User: The target is a permease from Actinomycetes.

Target sequence: MSLIEVVPGQVELVVRGVGSQAPSIRLFDWSRTDEFEVVFAVEAVDDGLRARIGAVTVSAWDGAGYLTEFLDGLARDFRGWDGERSWVNNELVVAATFGSGGHVYLSWTLRADVFSSGWECTVTTVIDAGEELTTVAADVQEFFRQG

Starting minibinder: MTPMELYILRSDELMAELDAKVDEFTPRQLDEYNYLKEQFARAKNGELDYQELLNNGFASRDLERSEEMEQFGDALSDVVDAFHAIMREHRANQ

Predicted structure:
Amino acid sequence: MSLIEVVPGQVELVVRGVGSQAPSIRLFDWSRTDEFEVVFAVEAVDDGLRARIGAVTVSAWDGAGYLTEFLDGLARDFRGWDGERSWVNNELVVAATFGSGGHVYLSWTLRADVFSSGWECTVTTVIDAGEELTTVAADVQEFFRQG
Amino acid sequence: MTPMELYILRSDELMAELDAKVDEFTPRQLDEYNYLKEQFARAKNGELDYQELLNNGFASRDLERSEEMEQFGDALSDVVDAFHAIMREHRANQ
């Protein structure tokens, strides 16, 4: 499940799995650096893990480097799909598989250094197809509308 | 000349300047250099697609941030300008 959170000074997005120790992904610190580029931060939290990328750079054409379009597409395919779909960026990879029972496994891979000398980690949030995934897609869209 | 052809031309010009100084790069600068070299080669081979460019924006973090690399500013700016022209052409065709 997901929550869009308004904190003092900015809009943040938290995508969280079910349960008290479920993994979470936070998007925050959105800014538009010029006509063509948007930068935001991402933080992944799981049991024993907290990882942060301070600057994910995406193109600004749709305001989100097509991440919102990717998630909207997943939400529309609520009946499922075969294999893995992914949105790939230098610092962040979002991959999705459709499991039994309508569970969408969103895997978020953070890469500290696109040039291969840094750490990377993956956190998976389980999101139900239908209303829950539609809400996540809408909340990501709201996060990128700050400009 | 198409925006992609211009990008390839400007990338060759930048690479010629970087190649002349590669022995002076830190390990992080060398990693970035190798990344750029691979991306420019993919563009020459017709293997770099517009969706990949649209997802990312131009990634040049450490080559711009050192005193030694200020000398590449004009050549880098020319590549960035060509990159932006590619993106404008793609937008116009949607």

Advisor: Every structure and binding effect discussed here is predicted by computation, not measured.

User: The first candidate combines Arg61Lys in binder helix 3 with Met87Pro in helix 4. What happens?

Advisor: Arg61 forms a salt bridge with target Asp113, and Met87 rests against target Phe36 and Trp61. Predicted binding is reduced, so the starting design remains the current lead. No reliable pose emerges. Proline may disrupt the helix, but neither replacement is tested alone.

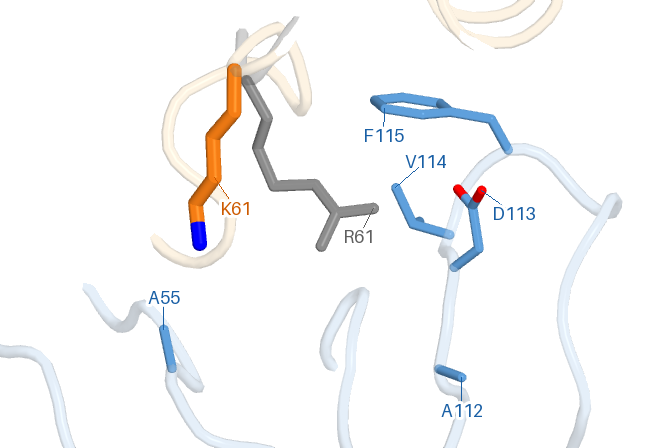
Arg61Lys overlaid on the earlier pose, with the old side chain gray, the new one orange and target residues, including Asp113 and Phe115, blue. Only one of the repeated predictions is pictured each time, with dashes for its possible hydrogen bonds; a bond that most other predictions lack is treated as absent in the text.

User: What about Phe58Lys in helix 3?

Advisor: Phe58 hydrogen-bonds through its backbone to target Glu37. Predicted binding is greatly improved, and this becomes the current lead. Lys58 lies against target Thr57, hydrogen-bonds to it and forms a salt bridge with Glu91, suggesting that a long, positive side chain suits this polar, acidic spot.

The pose also shifts. Binder Tyr50, Gln51 and Leu54 gain contacts with target Tyr66, Val88 and Ser59, respectively, while binder Asn55 leaves target Trp87, and both it and binder Asn56 lose hydrogen bonds to target Asn89.

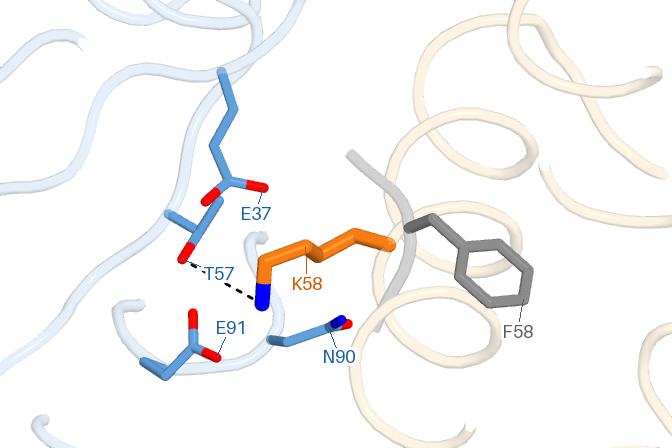
Phe58Lys beside target Glu37, Thr57, Asn90 and Glu91.

User: And Leu63Trp in helix 3 with Arg91Tyr in helix 4?

Advisor: Leu63 touches target Phe115, and Arg91 leans on target Trp61. The pair is computed to be strongly unfavorable and is dropped. Trp63 only grazes Phe115, while Tyr91 keeps Trp61 and adds packing and hydrogen bonds with target Asp62. Tryptophan may fit poorly, though either replacement could be responsible.

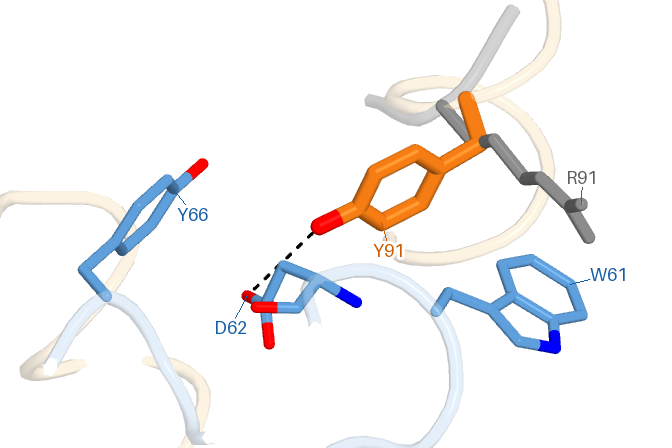
Arg91Tyr with target Trp61, Asp62 and Tyr66.

User: What does Arg91Leu do alone?

Advisor: It replaces the same arginine on target Trp61. Predicted binding is sharply reduced, so Arg91 stays. Leucine still meets Trp61, and binder Asp31 gains contact with target Ser116, so the contacts don't explain the loss. A polar or positive group may be preferable here.

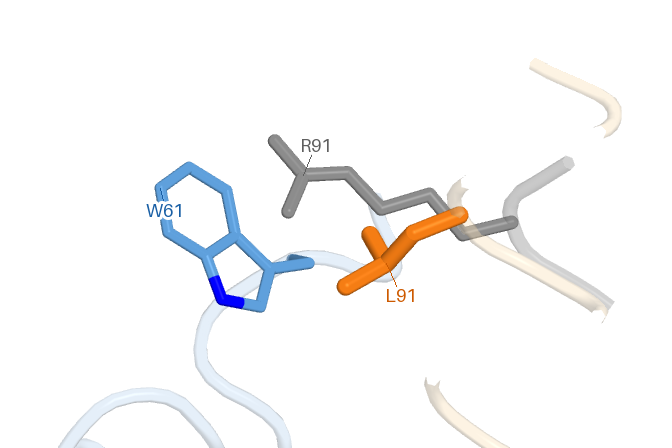
Arg91Leu next to target Trp61.

User: How does Glu32Asn in helix 2 fare?

Advisor: Glu32 sits against target Phe115. Predicted binding is essentially unchanged, and the current lead stands. Asn32 hardly reaches the ring, but binder Asp62 now meets it, and other contacts appear. Either these compensate or the original contact matters little.

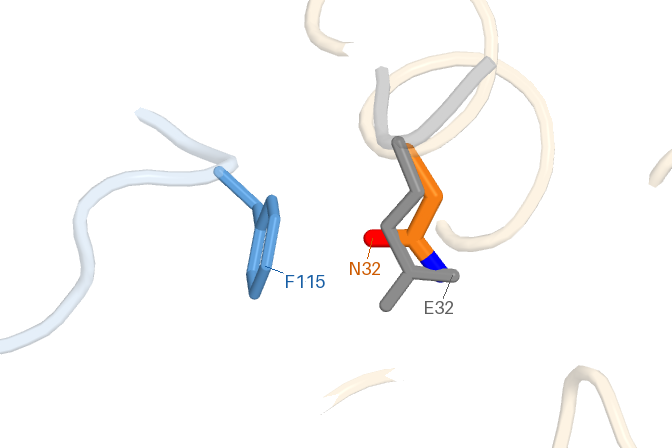
Glu32Asn near target Phe115.

User: Suppose Tyr35Gln in helix 2 comes with Lys58Val?

Advisor: Tyr35 covers target Val114 and Phe115, while Lys58 engages target Thr57 and Glu91. This candidate is computed to be highly unfavorable and is set aside. It has no dependable pose. Valine cannot make lysine's polar bonds and glutamine lacks a ring, so both could contribute.

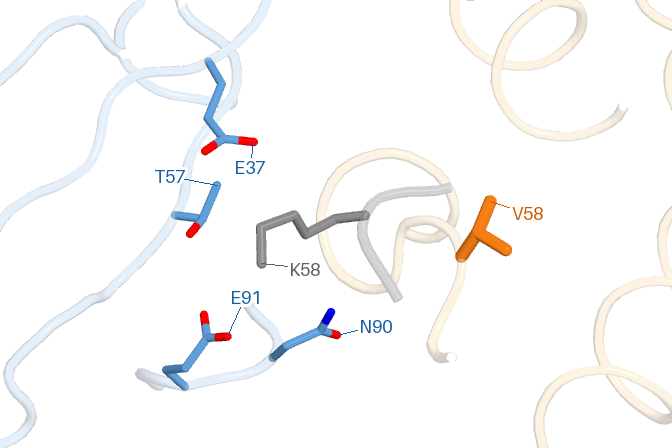
Lys58Val overlaid on the earlier pose, near target Thr57 and Glu91.

User: What about Met87Arg?

Advisor: Met87 nestles against target Phe36 and Trp61. The replacement reduces predicted binding and is not kept. Arg87 touches both rings and hydrogen-bonds to the Phe36 backbone, but binder Leu54 loses target Ser59. This aromatic patch may prefer an uncharged partner.

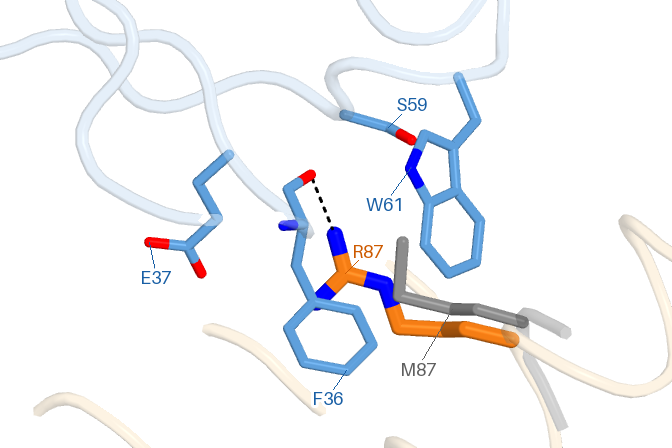
Met87Arg among target Phe36, Glu37, Ser59 and Trp61.

User: And next door in helix 4, Arg88Lys?

Advisor: Arg88 forms a salt bridge with target Glu35 and contacts Phe36 and Trp61. Predicted binding stays about the same, so arginine remains. Lys88 retains both ring contacts without the bridge, which suggests that the bridge is dispensable.

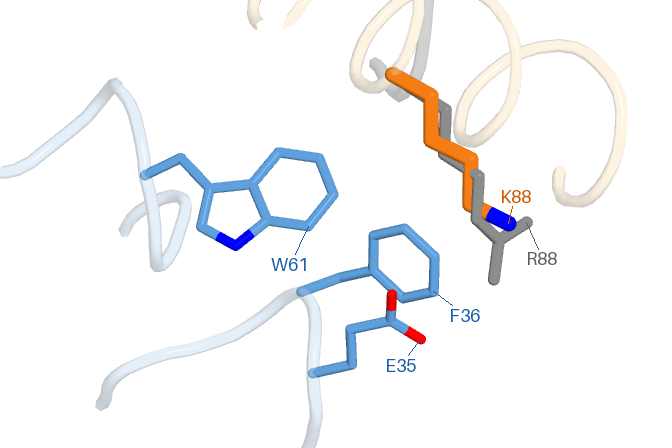
Arg88Lys with target Glu35, Phe36 and Trp61.

User: What follows from Leu54Tyr and Asp62Ala, both in binder helix 3?

Advisor: Leu54 touches target Ser59, and binder Asp62 sits near the similarly charged target Glu91. With predicted binding about unchanged, neither is adopted. Tyr54 contacts target Val58 and Ser59 and hydrogen-bonds to their backbone, while Ala62 has no stable partner. Added bonds and less charge repulsion bring no evident gain, for reasons the contacts don't reveal.

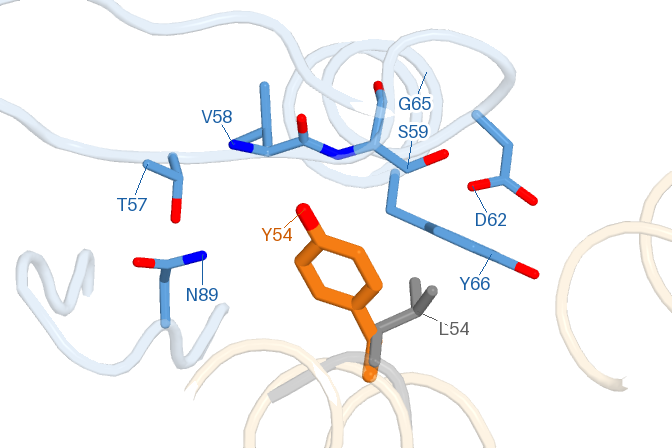
Leu54Tyr near target Val58, Ser59 and Tyr66.

User: How about Asn56Leu in helix 3 with Arg91His?

Advisor: In the current lead, Asn56 has no lasting target contact, and Arg91 rests on target Trp61. Predicted binding is improved, and both replacements join Lys58 in the current lead. Leu56 also lacks a partner, and His91 stays on Trp61. Binder Asp31 gains target Ser116, and binder Tyr50 hydrogen-bonds to target Asp62. Leucine may stabilize the helix, and histidine's compact polar ring may suit Trp61, but their contributions cannot be separated.

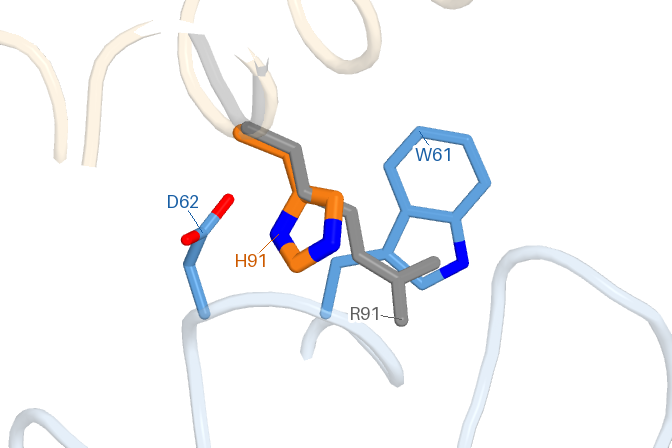
Arg91His beside target Trp61 and Asp62.

User: What of Tyr50Leu in helix 3 with His90Ile in helix 4?

Advisor: Tyr50 lies against target Asp62 and Tyr66, hydrogen-bonding to the former, while His90 hydrogen-bonds to the latter. The combination is computed to be unfavorable and is discarded. Neither new residue holds a target contact, and binder Leu54 loses target Ser59. Polar rings probably serve this area better, at one position or both.

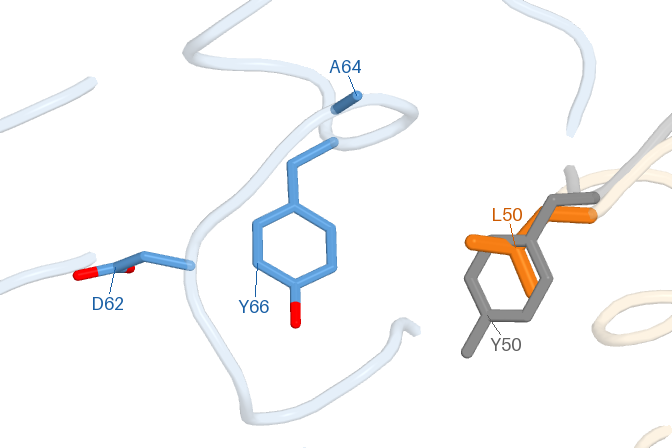
Tyr50Leu with target Asp62, Ala64 and Tyr66.

User: What does Ser77Ala in helix 4 do?

Advisor: Ser77 makes no consistent contact with the target. Predicted binding is effectively unchanged, and serine stays. Alanine makes none either, as expected away from the interface.

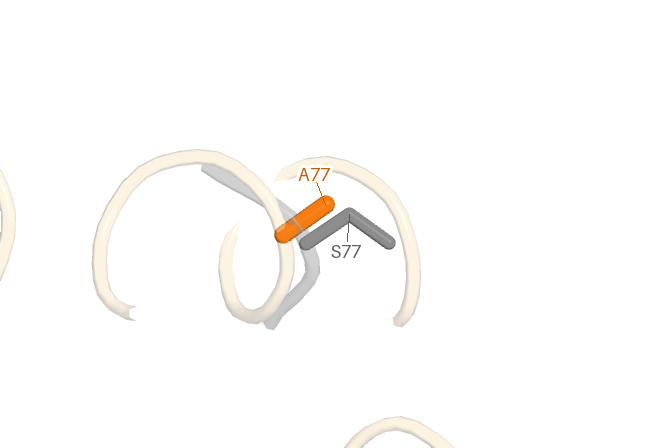
Ser77Ala, with no target residue near enough to draw.

User: And Glu32Leu together with Arg65Tyr?

Advisor: Glu32 touches target Phe115, while Arg65, in helix 3, forms salt bridges with target Asp34 and Glu37. Predicted binding holds level, so the current lead is retained. Leu32 keeps the ring contact, but Tyr65 disengages. Binder Tyr35 also loses target Val114, and binder Tyr50 its hydrogen bond to target Asp62. These losses may be cheap, or leucine may offset them.

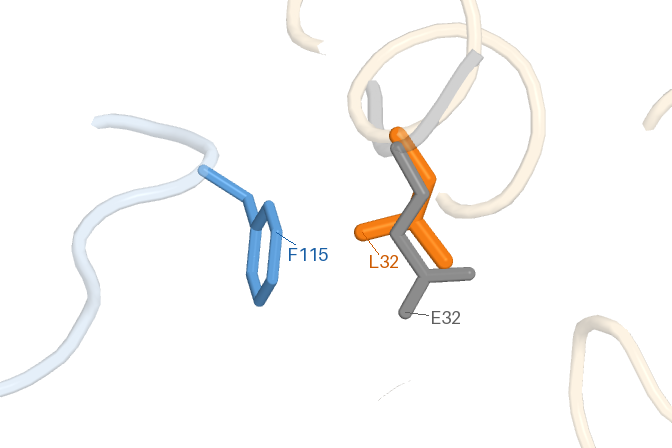
Glu32Leu beside target Phe115.

User: What if Ala59Gly accompanies Arg65Trp in helix 3?

Advisor: Ala59 contacts target Phe115, and Arg65 has those same salt bridges. Again predicted binding is about unchanged, and neither is kept. Gly59 merely brushes target Asn90 and Phe115, Trp65 finds no regular partner, and binder Tyr50 loses its hydrogen bond. None of the lost contacts appears essential.

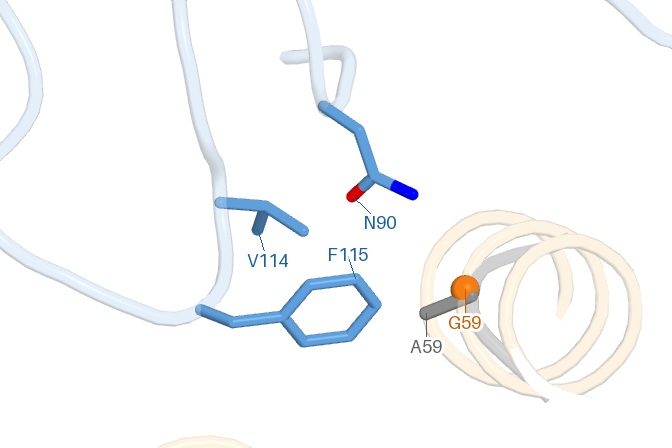
Ala59Gly near target Asn90, Val114 and Phe115.

User: And Arg65His by itself?

Advisor: This removes the arginine paired with target Asp34 and Glu37. It leaves predicted binding much the same and is not adopted. His65 has no persistent contact, which argues more directly that these bridges add little, perhaps because binder Arg61 pairs with the same acids.

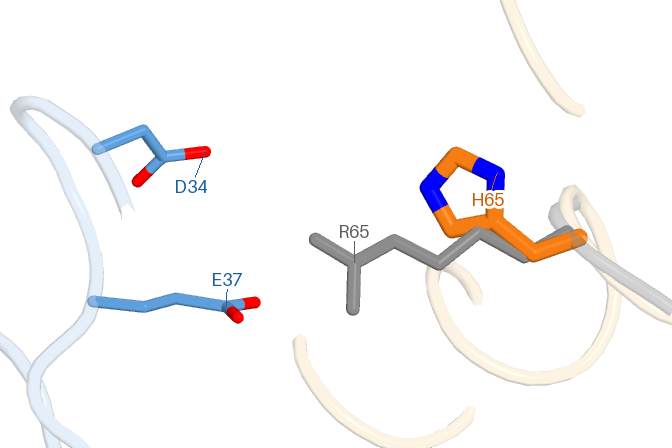
Arg65His with target Asp34 and Glu37.

User: How does the charge reversal Glu32Arg fare?

Advisor: Glu32 rests on target Phe115. There is no appreciable change in predicted binding, so glutamate remains. Arg32 keeps that contact and bridges to target Asp113, but binder Arg28 loses its own bridge there. One charge pair seems simply to replace another.

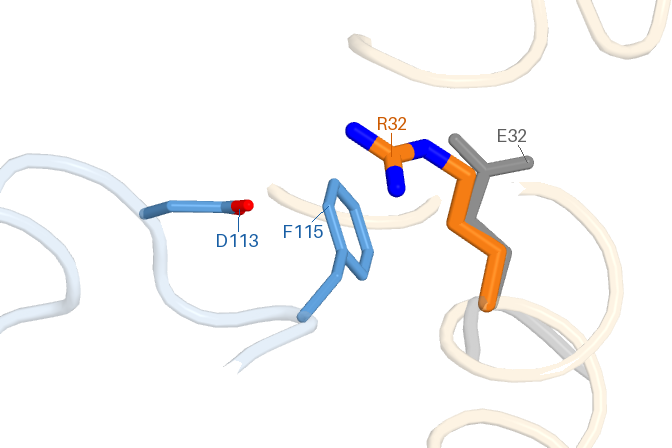
Glu32Arg beside target Asp113 and Phe115.

User: What about Gln94Arg, in the binder's terminal loop?

Advisor: Gln94 just skims target Asp62. Predicted binding is practically unchanged, and the current lead stands. Arg94 forms a salt bridge with that aspartate, possibly worth little at a flexible chain end where water competes.

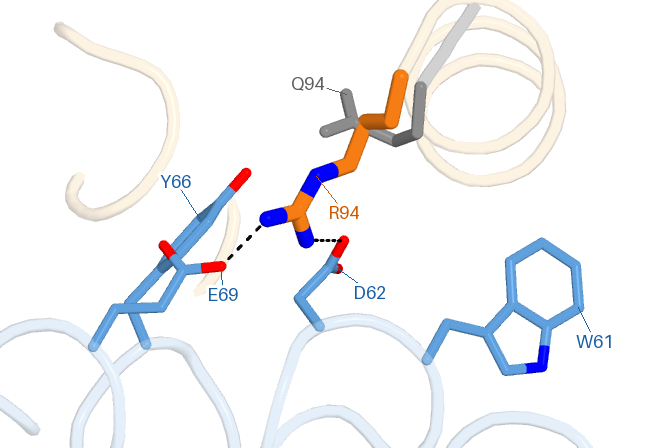
Gln94Arg near target Trp61, Asp62, Tyr66 and Glu69.

User: Which design is best overall?

Advisor: The one carrying Asn56Leu, Phe58Lys and Arg91His. Its predicted binding is greatly improved over the start, and its interface is modelled with confidence.

Final sequence: MTPMELYILRSDELMAELDAKVDEFTPRQLDEYNYLKEQFARAKNGELDYQELLNLGKASRDLERSEEMEQFGDALSDVVDAFHAIMREHHANQ

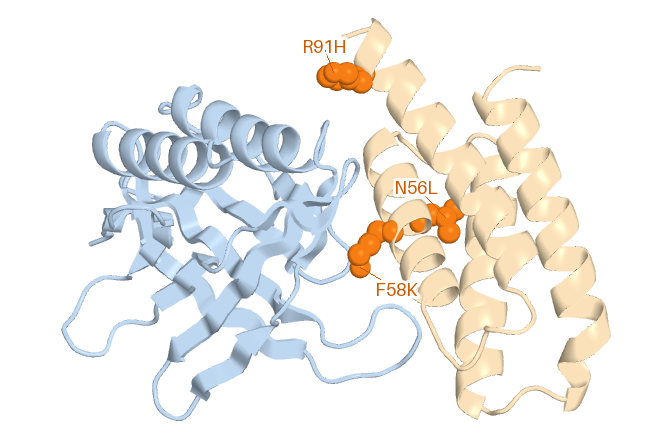
The final complex, with the target pale blue, the binder pale orange and the side chains that differ from the start as orange spheres.

User: What does this target want from a binder?

Advisor: The predictions most clearly favor lysine at binder position 58, reaching target Thr57 and Glu91. Around target Phe36 and Trp61, they favor uncharged methionine at binder position 87, arginine or lysine at 88, and histidine or arginine at 91, with histidine tested only alongside Leu56. Paired replacements suggest keeping polar rings at binder positions 50 and 90 near target Tyr66, and binder Tyr35 and Leu63 against target Phe115.

Binder positions 32, 65, 77 and 94 tolerate the replacements tried, and an extra salt bridge or hydrogen bond does not guarantee better predicted binding. The predictions argue against arginine at 87 and leucine at 91 and, less certainly because they come in pairs, against proline at 87, valine at 58, tryptophan at 63 and tyrosine at 91.